# An antibody Fv against a Bacillus cereus group DUF2577 protein

The surface this antibody covers is a stretch of β-strands bordered by a glutamine-rich loop, on a DUF2577 domain-containing protein from the Bacillus cereus group. Every structure and outcome here is a computational prediction, and none comes from an assay.

Target sequence: MEQSIQVFLGVPKTSIQSVFTAQQQQRVILKQIIFRNSLEVEAKVTVSINTVDVMTVNVKGGSSEIKDTFIVLKPGDTLFLQQEKENAINVTIGGIGEKVLVNEPY

Starting Fv: VH: QVQLQQSGAELVKPGASVKLSCKASGYTFTDYQMYWVKQRPGQGLEWIGEIFIARDYTNFNEKFKSKATLTVDKSSSTAYMQLSSLTSEDSAVYYCTRMVQDDYWGQGTLVTVSA VL: DIQMTQSPASLSVSVGETVTITCRASENIEFSIAWYQQKQGKSPQLLVYAADDLEDGVPSRFSGSGSGTQYSLKINSLQSEDFGSYYCQHYLNNRLTFGGGTKLEIK

This is the structural model for those sequences.
């Protein structure tokens, strides 16, 4: 019923980028986001769902940030990433997916 | 009931452009992404790109970045795809779809590029 | 981008047989794969998503499986309405690629 999923693994672009859309009849819960800055200077990543910026994480040079989360994506919700500096921060996002039996959810 | 009604078949000359439409009904247009898919006669499916309507954001298959332009008219709930600099390789059926999010597809639009 | 290699390209089988179609991804796609059926002259229809989740209304004789870079669609006890074309499609990181397709023909 539940399955662990890799929501994203990669290097976000400096322009806004859609990286994940929850599938039909699926609810996704983001459980952990890891940010690793490979540059020697501070940089940031903005995480958005649909049109809403939900977090901005500043990562010190050479450091990592780990955010434990419980962010729910309903079917069709789209996750966007954008980072401040080119090729600075690697991001991985892990979550749990589960089936949702709904025709017209509210 | 969700419907995606695509524009009629197009016969066009090489080098021209064509703009295909996909009229959506039965749902809130801005709540869903719209995807475009190409299928050449007797061949498989190719993803062209998507538009996330609420943000006016497009995401393209690299193969189609310079070929296709995706737009919408929110007031008429209509998605558009313009294909430029047409060649015989562009002769295909083109689908609009909400795939990924759910399984609704337009009926397809046949584009024929002929001298 | 991640490539999807689908096999076989075509398959000639009889009603009642069991069929397996495979897709290999060039990188780990973490179950981010869907399977579509397309009957001649019609739009594609979703069968399976998330590697093994059956779309509502799809007969239980269809099943998906796999992990990592190797995924399969299995059709048990083939019915006459199952002939047509089948496509896998990955969607990892909102980058979408279809496999080359499998044409399933009656023997």

Numbering runs sequentially along each chain, rather than by an antibody scheme. At the start, heavy-chain CDR-H2 lies over target Ile16, Ser18, Asn50 and Phe80, light-chain CDR-L3 follows target Ser18 to Thr21, and both chains meet the target's Gln23–Gln25 loop. Each round is compared with the working design, the best so far.

## The heavy-chain loops

Round 1 makes heavy-chain Q101E, where the glutamine packs on target Gly76 and shares a backbone hydrogen bond with target Gln24. The replacement seems not to matter for predicted binding and is not kept. Glu101 only grazes Gln24, and the contacts of heavy-chain Val100 with target Thr21 and light-chain Asn93 with target Phe8 lapse. These losses do not explain the even result.

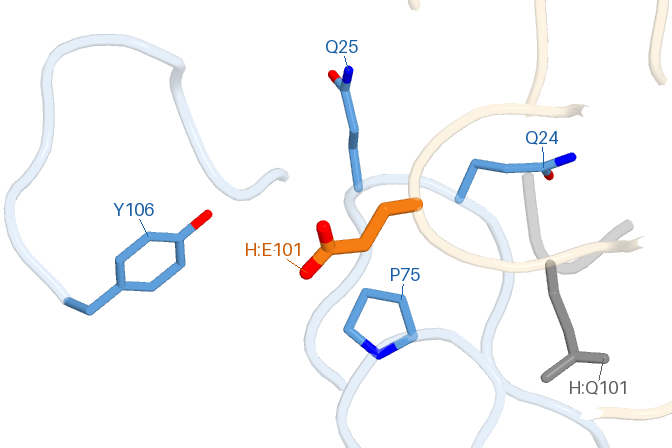
Heavy-chain Q101E near target Gln24, Gln25, Pro75 and Tyr106, with the old binder laid onto the new pose, the old side chain gray, the new one orange and target residues blue. Dashes in these pictures mark polar contacts in a single prediction; the description keeps to bonds found in a majority of the models.

Round 2 combines heavy-chain A54E, R55Y and D102F. Ala54 just brushes target Thr51, Arg55 packs on target Ile16 and Phe80 and hydrogen-bonds to the target's Asn50 backbone, and Asp102 packs on target Gln24. Predicted affinity worsens sharply, and the set is dropped. The complex cannot be modelled reliably. Losing arginine's combination of a long aliphatic stem and a hydrogen-bonding tip is a plausible cause, but no replacement is isolated.

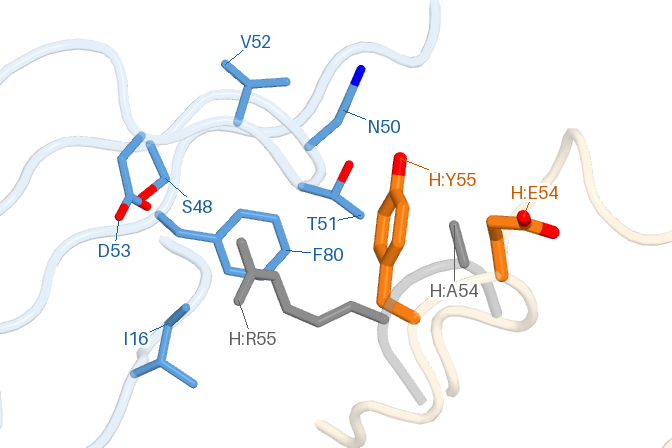
Heavy-chain R55Y and A54E near target Ile16, Asn50, Thr51, Asp53 and Phe80.

## Around CDR-L2 and the aromatic contacts

Round 3 tries light-chain L54V, at a leucine that hardly reaches target Lys99. It is likely a wash for predicted binding, so leucine stays. Val54 hydrogen-bonds to Lys99 through its backbone, which needs no particular side chain, while heavy-chain Val100 leaves target Thr21.

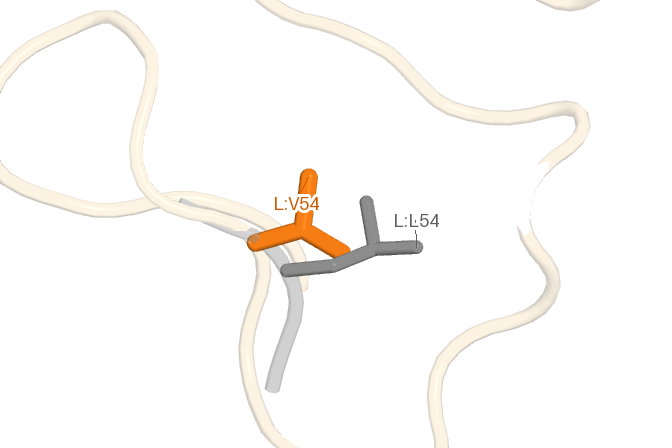
Light-chain L54V, with no target residue close enough to be drawn.

Round 4 brings light-chain Y49F, at a framework tyrosine that packs on target Gln23. This tends to leave modelled binding alone and is not adopted. The ring now rests on target Gln25, and the hydroxyl appears dispensable.

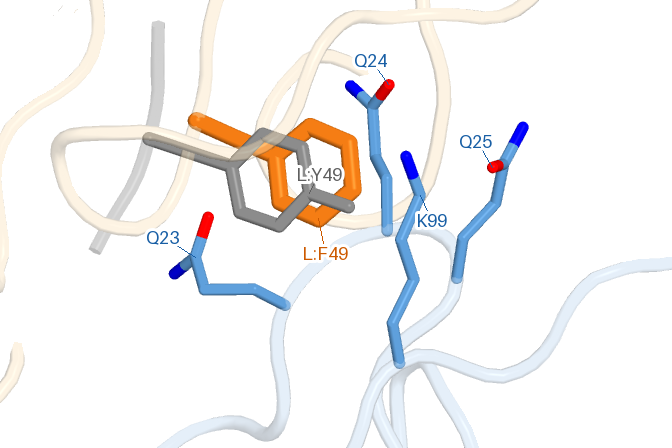
Light-chain Y49F beside target Gln23, Gln24, Gln25 and Lys99.

Round 5 pairs heavy-chain F52L with light-chain Y91T. Phe52 packs on target Asn50, Thr78 and Phe80, and Tyr91 on target Gln23. Modelling suggests that the binder loses much of its affinity, and the pair is rejected. No dependable pose emerges. Removing two aromatic rings probably takes away too much packing surface, though their shares cannot be separated.

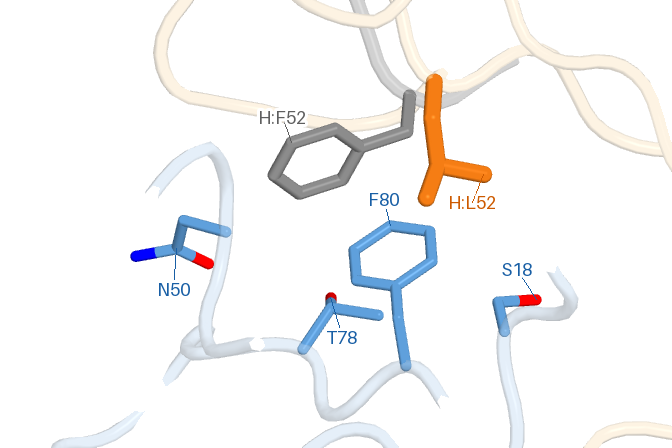
Heavy-chain F52L among target Ser18, Asn50, Thr78 and Phe80.

Round 6 makes light-chain D52Y, where the aspartate skims target Gln3. Predicted binding seems indifferent, and the working design stands. The tyrosine also only skims Gln3, although light-chain Tyr49 gains a hydrogen bond to target Gln25. This position probably lies too near the rim for a ring to find a partner.

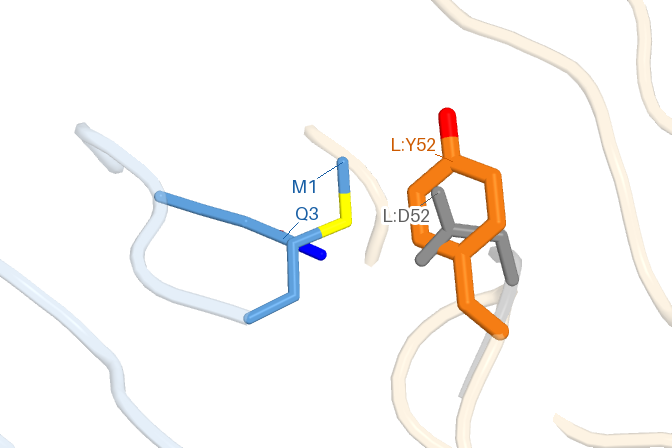
Light-chain D52Y near target Met1 and Gln3.

## The strands and the glutamine loop

Round 7 joins heavy-chain Q33T to light-chain F31P. Gln33 hydrogen-bonds to target Thr21 and Thr78, while Phe31 has no lasting contact. Predicted affinity improves, and both replacements enter the working design. Pro31 packs on target Ile5, whereas Thr33 scarcely reaches Thr78 and heavy-chain Val100 eases off Thr21. Proline may steady CDR-L1 against the target's edge, or the shorter threonine may relieve crowding, but neither is tested alone.

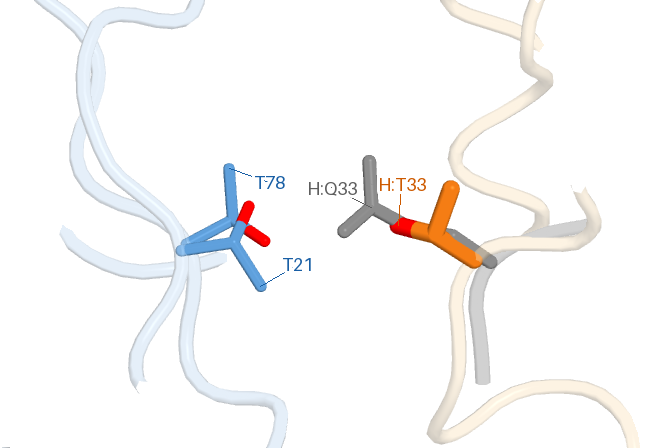
Heavy-chain Q33T beside target Thr21 and Thr78.

Round 8 combines heavy-chain F52L and R98H with light-chain Y49F. Phe52 lies on target Asn50, Thr78 and Phe80, Arg98 makes no regular contact, and Tyr49 lies on target Gln23. The set is likely a major setback for predicted binding and is discarded. Leu52 keeps Thr78 and Phe80 but loses Asn50, His98 stays clear of the target, and Phe49 remains on Gln23, which heavy-chain Val100 now joins. Light-chain Tyr91 loses a hydrogen bond to Gln23, and light-chain Asn94 loses one to the target's Thr21 backbone. Y49F was harmless earlier and F52L has now appeared in two poor variants, so suspicion falls on the leucine, though R98H could disturb the base of CDR-H3.

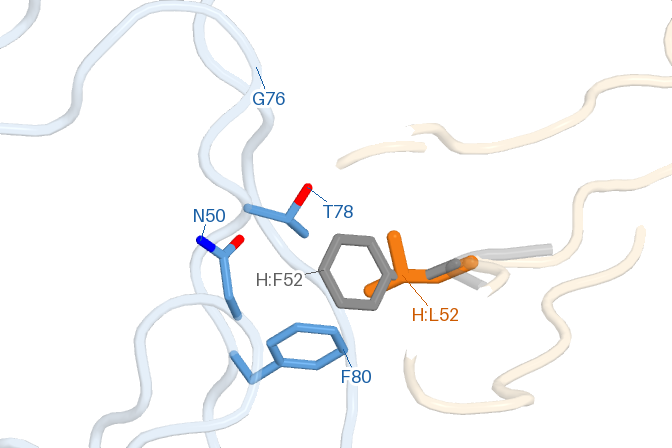
Heavy-chain F52L with target Asn50, Gly76, Thr78 and Phe80.

Round 9 takes light-chain Y49I alone, again replacing the ring on target Gln23. Computed binding stays about level, and tyrosine is retained. Ile49 still packs on Gln23. The backbones of light-chain Leu54 and Asp56 gain hydrogen bonds to target Gln25, and Asp56 meets target Val102, but light-chain Tyr91 loses its bond to Gln23. A smaller side chain may let CDR-L2 approach, with gains and losses cancelling.

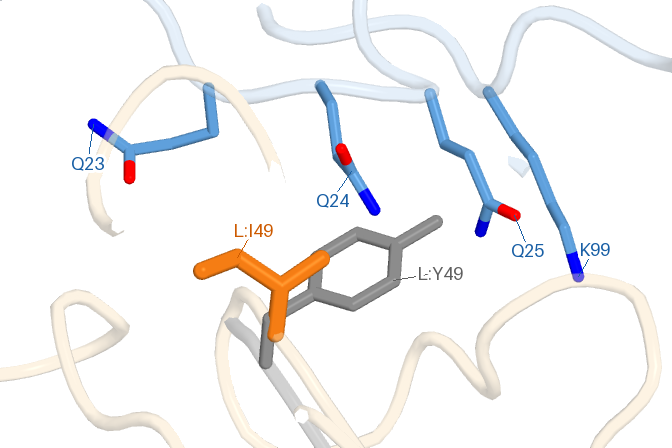
Light-chain Y49I beside target Gln23, Gln24, Gln25 and Lys99.

Round 10 makes heavy-chain R55F and V100G with light-chain I33L. Here Arg55 bonds to the target's Asn50 backbone and packs on target Thr51 and Phe80, Val100 lightly brushes target Thr21, Gln23 and Gln24, and Ile33 has no persistent contact. The model suggests a large loss of affinity, and nothing is carried forward. The binder finds no trustworthy placement. As in round 2, an aromatic ring may be a poor substitute for arginine, but other replacements again cloud the reading.

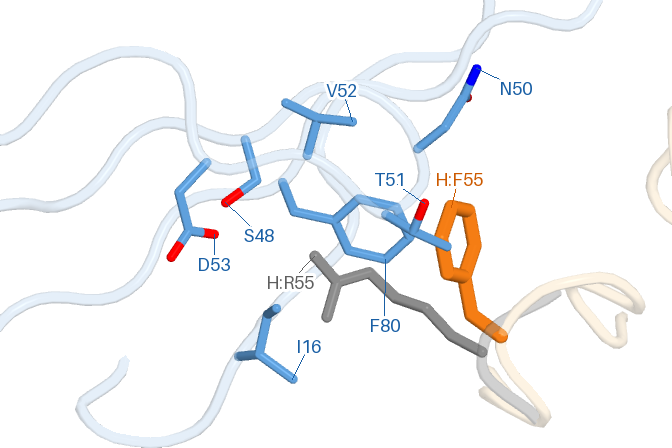
Heavy-chain R55F near target Ile16, Asn50, Thr51 and Phe80, with the variant laid onto the earlier design's pose.

Round 11 combines heavy-chain V100G with light-chain E30G and Y49I. Val100 has only those glancing contacts, Glu30 by now has no stable partner, and Tyr49 packs on target Gln23. The combination seems to help predicted binding and becomes the working design. Gly100 forms a backbone-to-backbone hydrogen bond with target Gln24 as heavy-chain Gln101 gives one up. Ile49 stays on Gln23, Gly30 remains free, and light-chain Tyr91 loses its bond to Gln23. Light-chain Asp53 gains a hydrogen bond to target Gln25 and a salt bridge with target Lys99. Smaller side chains plausibly let the glutamine loop settle closer, although Y49I alone was not enough. V100G is evidently tolerable here, which points to its partners in round 10.

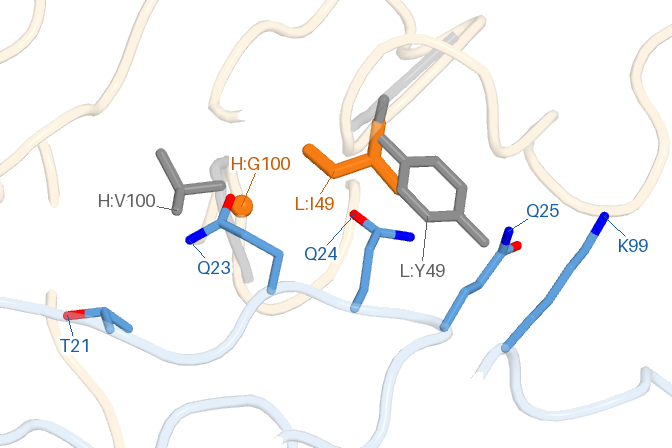
Light-chain Y49I and heavy-chain V100G around target Thr21, Gln23, Gln24, Gln25 and Lys99.

## CDR-H3 and CDR-L3

Round 12 tries heavy-chain D103N, at an aspartate whose backbone hydrogen-bonds to target Gln24. Predicted affinity falls steeply, so aspartate stays. Asn103 has no consistent contact. Heavy-chain Gln101 leaves target Gly76, light-chain Leu46 leaves Gln24, and light-chain Asp53 loses its bond to target Gln25. Such widespread effects from swapping an acid for its amide suggest that the carboxylate helps hold CDR-H3 in shape.

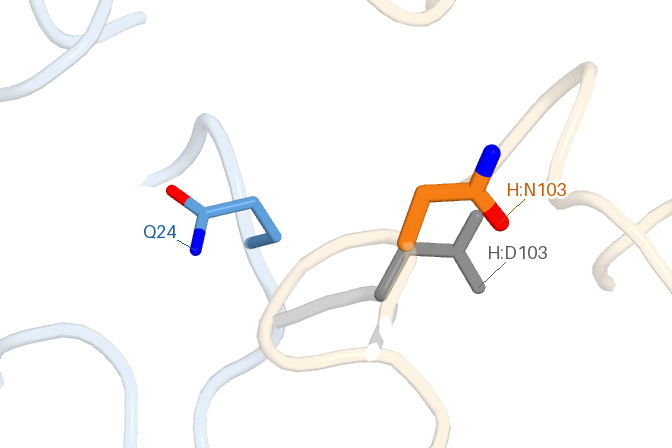
Heavy-chain D103N beside target Gln24.

Round 13 pairs heavy-chain D103L, at that same contact with target Gln24, with light-chain N93W, where asparagine packs on target Phe8. This is likely a setback for predicted binding and is not kept. Trp93 packs on target Gln6, Phe8 and Leu9 and hydrogen-bonds to the target backbone at Gln6 and Val7. Leu103, however, only grazes Gln24, heavy-chain Gln101 again leaves target Gly76, and light-chain Asp53 and Leu54 lose their bonds to target Gln25. The pattern fits a need for the carboxylate. Tryptophan may soften the loss, but it is never tried alone.

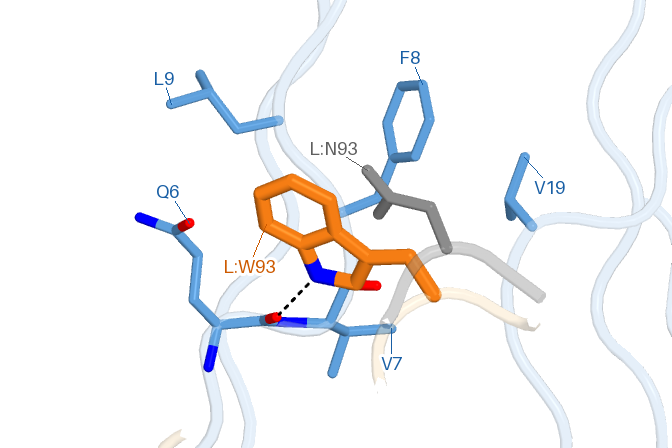
Light-chain N93W against target Gln6, Val7, Phe8, Leu9 and Val19.

Round 14 makes heavy-chain D102Y, at an aspartate now in only faint contact with target Gln24. It tends to improve modelled binding and joins the working design. Tyr102 packs on Gln24 and target Pro75, and its backbone hydrogen-bonds to Gln24. Aromatic rings stack well against proline and glutamine, so tyrosine probably covers surface that the short acid could not.

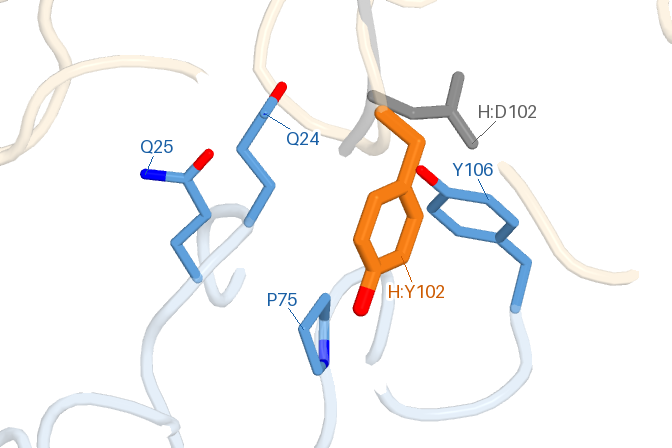
Heavy-chain D102Y with target Gln24, Gln25, Pro75 and Tyr106.

Round 15 combines heavy-chain D56S and Q101E. Asp56 has no sustained contact, while Gln101 packs on target Thr21 and Gly76. The binder is modelled to lose a great deal of affinity, and both replacements are dropped. Ser56 still has no partner, Glu101 shifts onto target Pro75, heavy-chain Tyr102 loses its packing on Pro75 and target Gln24, and light-chain Asp53 loses its bond to target Gln25. Q101E was neutral in round 1, so either the remodelled loop tolerates it less well or D56S does indirect harm.

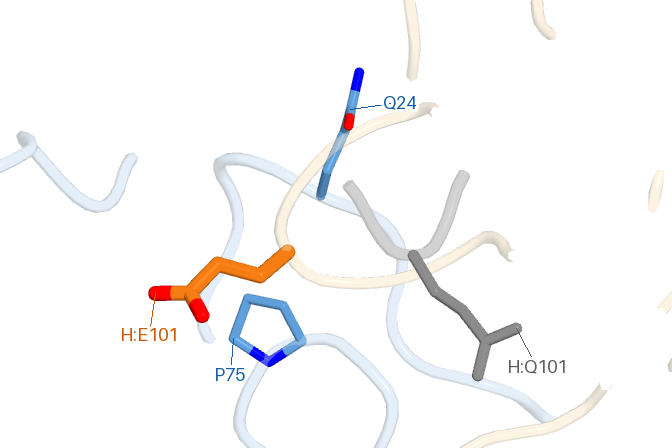
Heavy-chain Q101E near target Gln24 and Pro75, with the old binder laid onto the new pose.

## The interface as a whole

The best design is that of round 14, carrying heavy-chain Q33T, V100G and D102Y and light-chain E30G, F31P and Y49I. It is predicted to bind far better than the start, with a confidently modelled interface.

Final Fv: VH: QVQLQQSGAELVKPGASVKLSCKASGYTFTDYTMYWVKQRPGQGLEWIGEIFIARDYTNFNEKFKSKATLTVDKSSSTAYMQLSSLTSEDSAVYYCTRMGQYDYWGQGTLVTVSA VL: DIQMTQSPASLSVSVGETVTITCRASENIGPSIAWYQQKQGKSPQLLVIAADDLEDGVPSRFSGSGSGTQYSLKINSLQSEDFGSYYCQHYLNNRLTFGGGTKLEIK

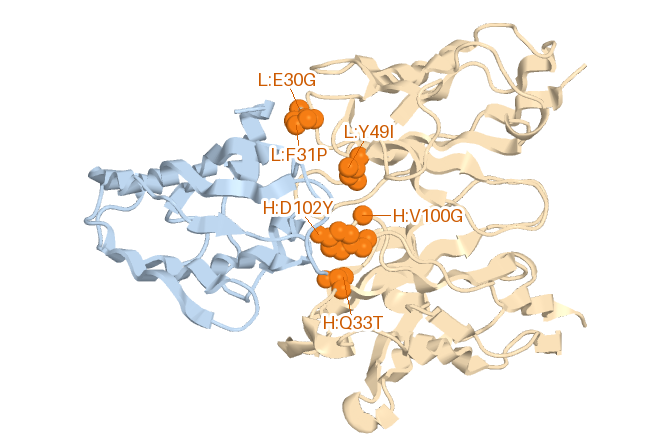
The final complex, with the target pale blue, the binder pale orange and side chains that differ from the start as orange spheres.

On the strands, the predictions favor keeping heavy-chain Phe52, Arg55 and Tyr57 around target Phe80, with rings for packing and arginine reaching the target's Asn50 backbone. Light-chain Asn94 supplies hydrogen bonds to target Ser18 and Thr21, though neither it nor Tyr57 is ever varied. The short heavy-chain Thr33 and light-chain Pro31, which finally rests on target Gln3, are favored as a pair.

At the glutamine loop, they favor backbone hydrogen bonds to target Gln24 from a CDR-H3 with heavy-chain glycine at 100, glutamine at 101, tyrosine at 102 against target Pro75, and aspartate at 103. On the light-chain side, Tyr91 and a hydrophobic residue at 49 cover target Gln23, while acidic Asp53 meets target Gln25 and Lys99.

The clearest thing to avoid is removing the carboxylate of heavy-chain Asp103. Leucine at heavy-chain 52, aromatics at heavy-chain 55 and glutamate at 101 in the remodelled CDR-H3 also accompany large predicted losses, although always alongside other replacements.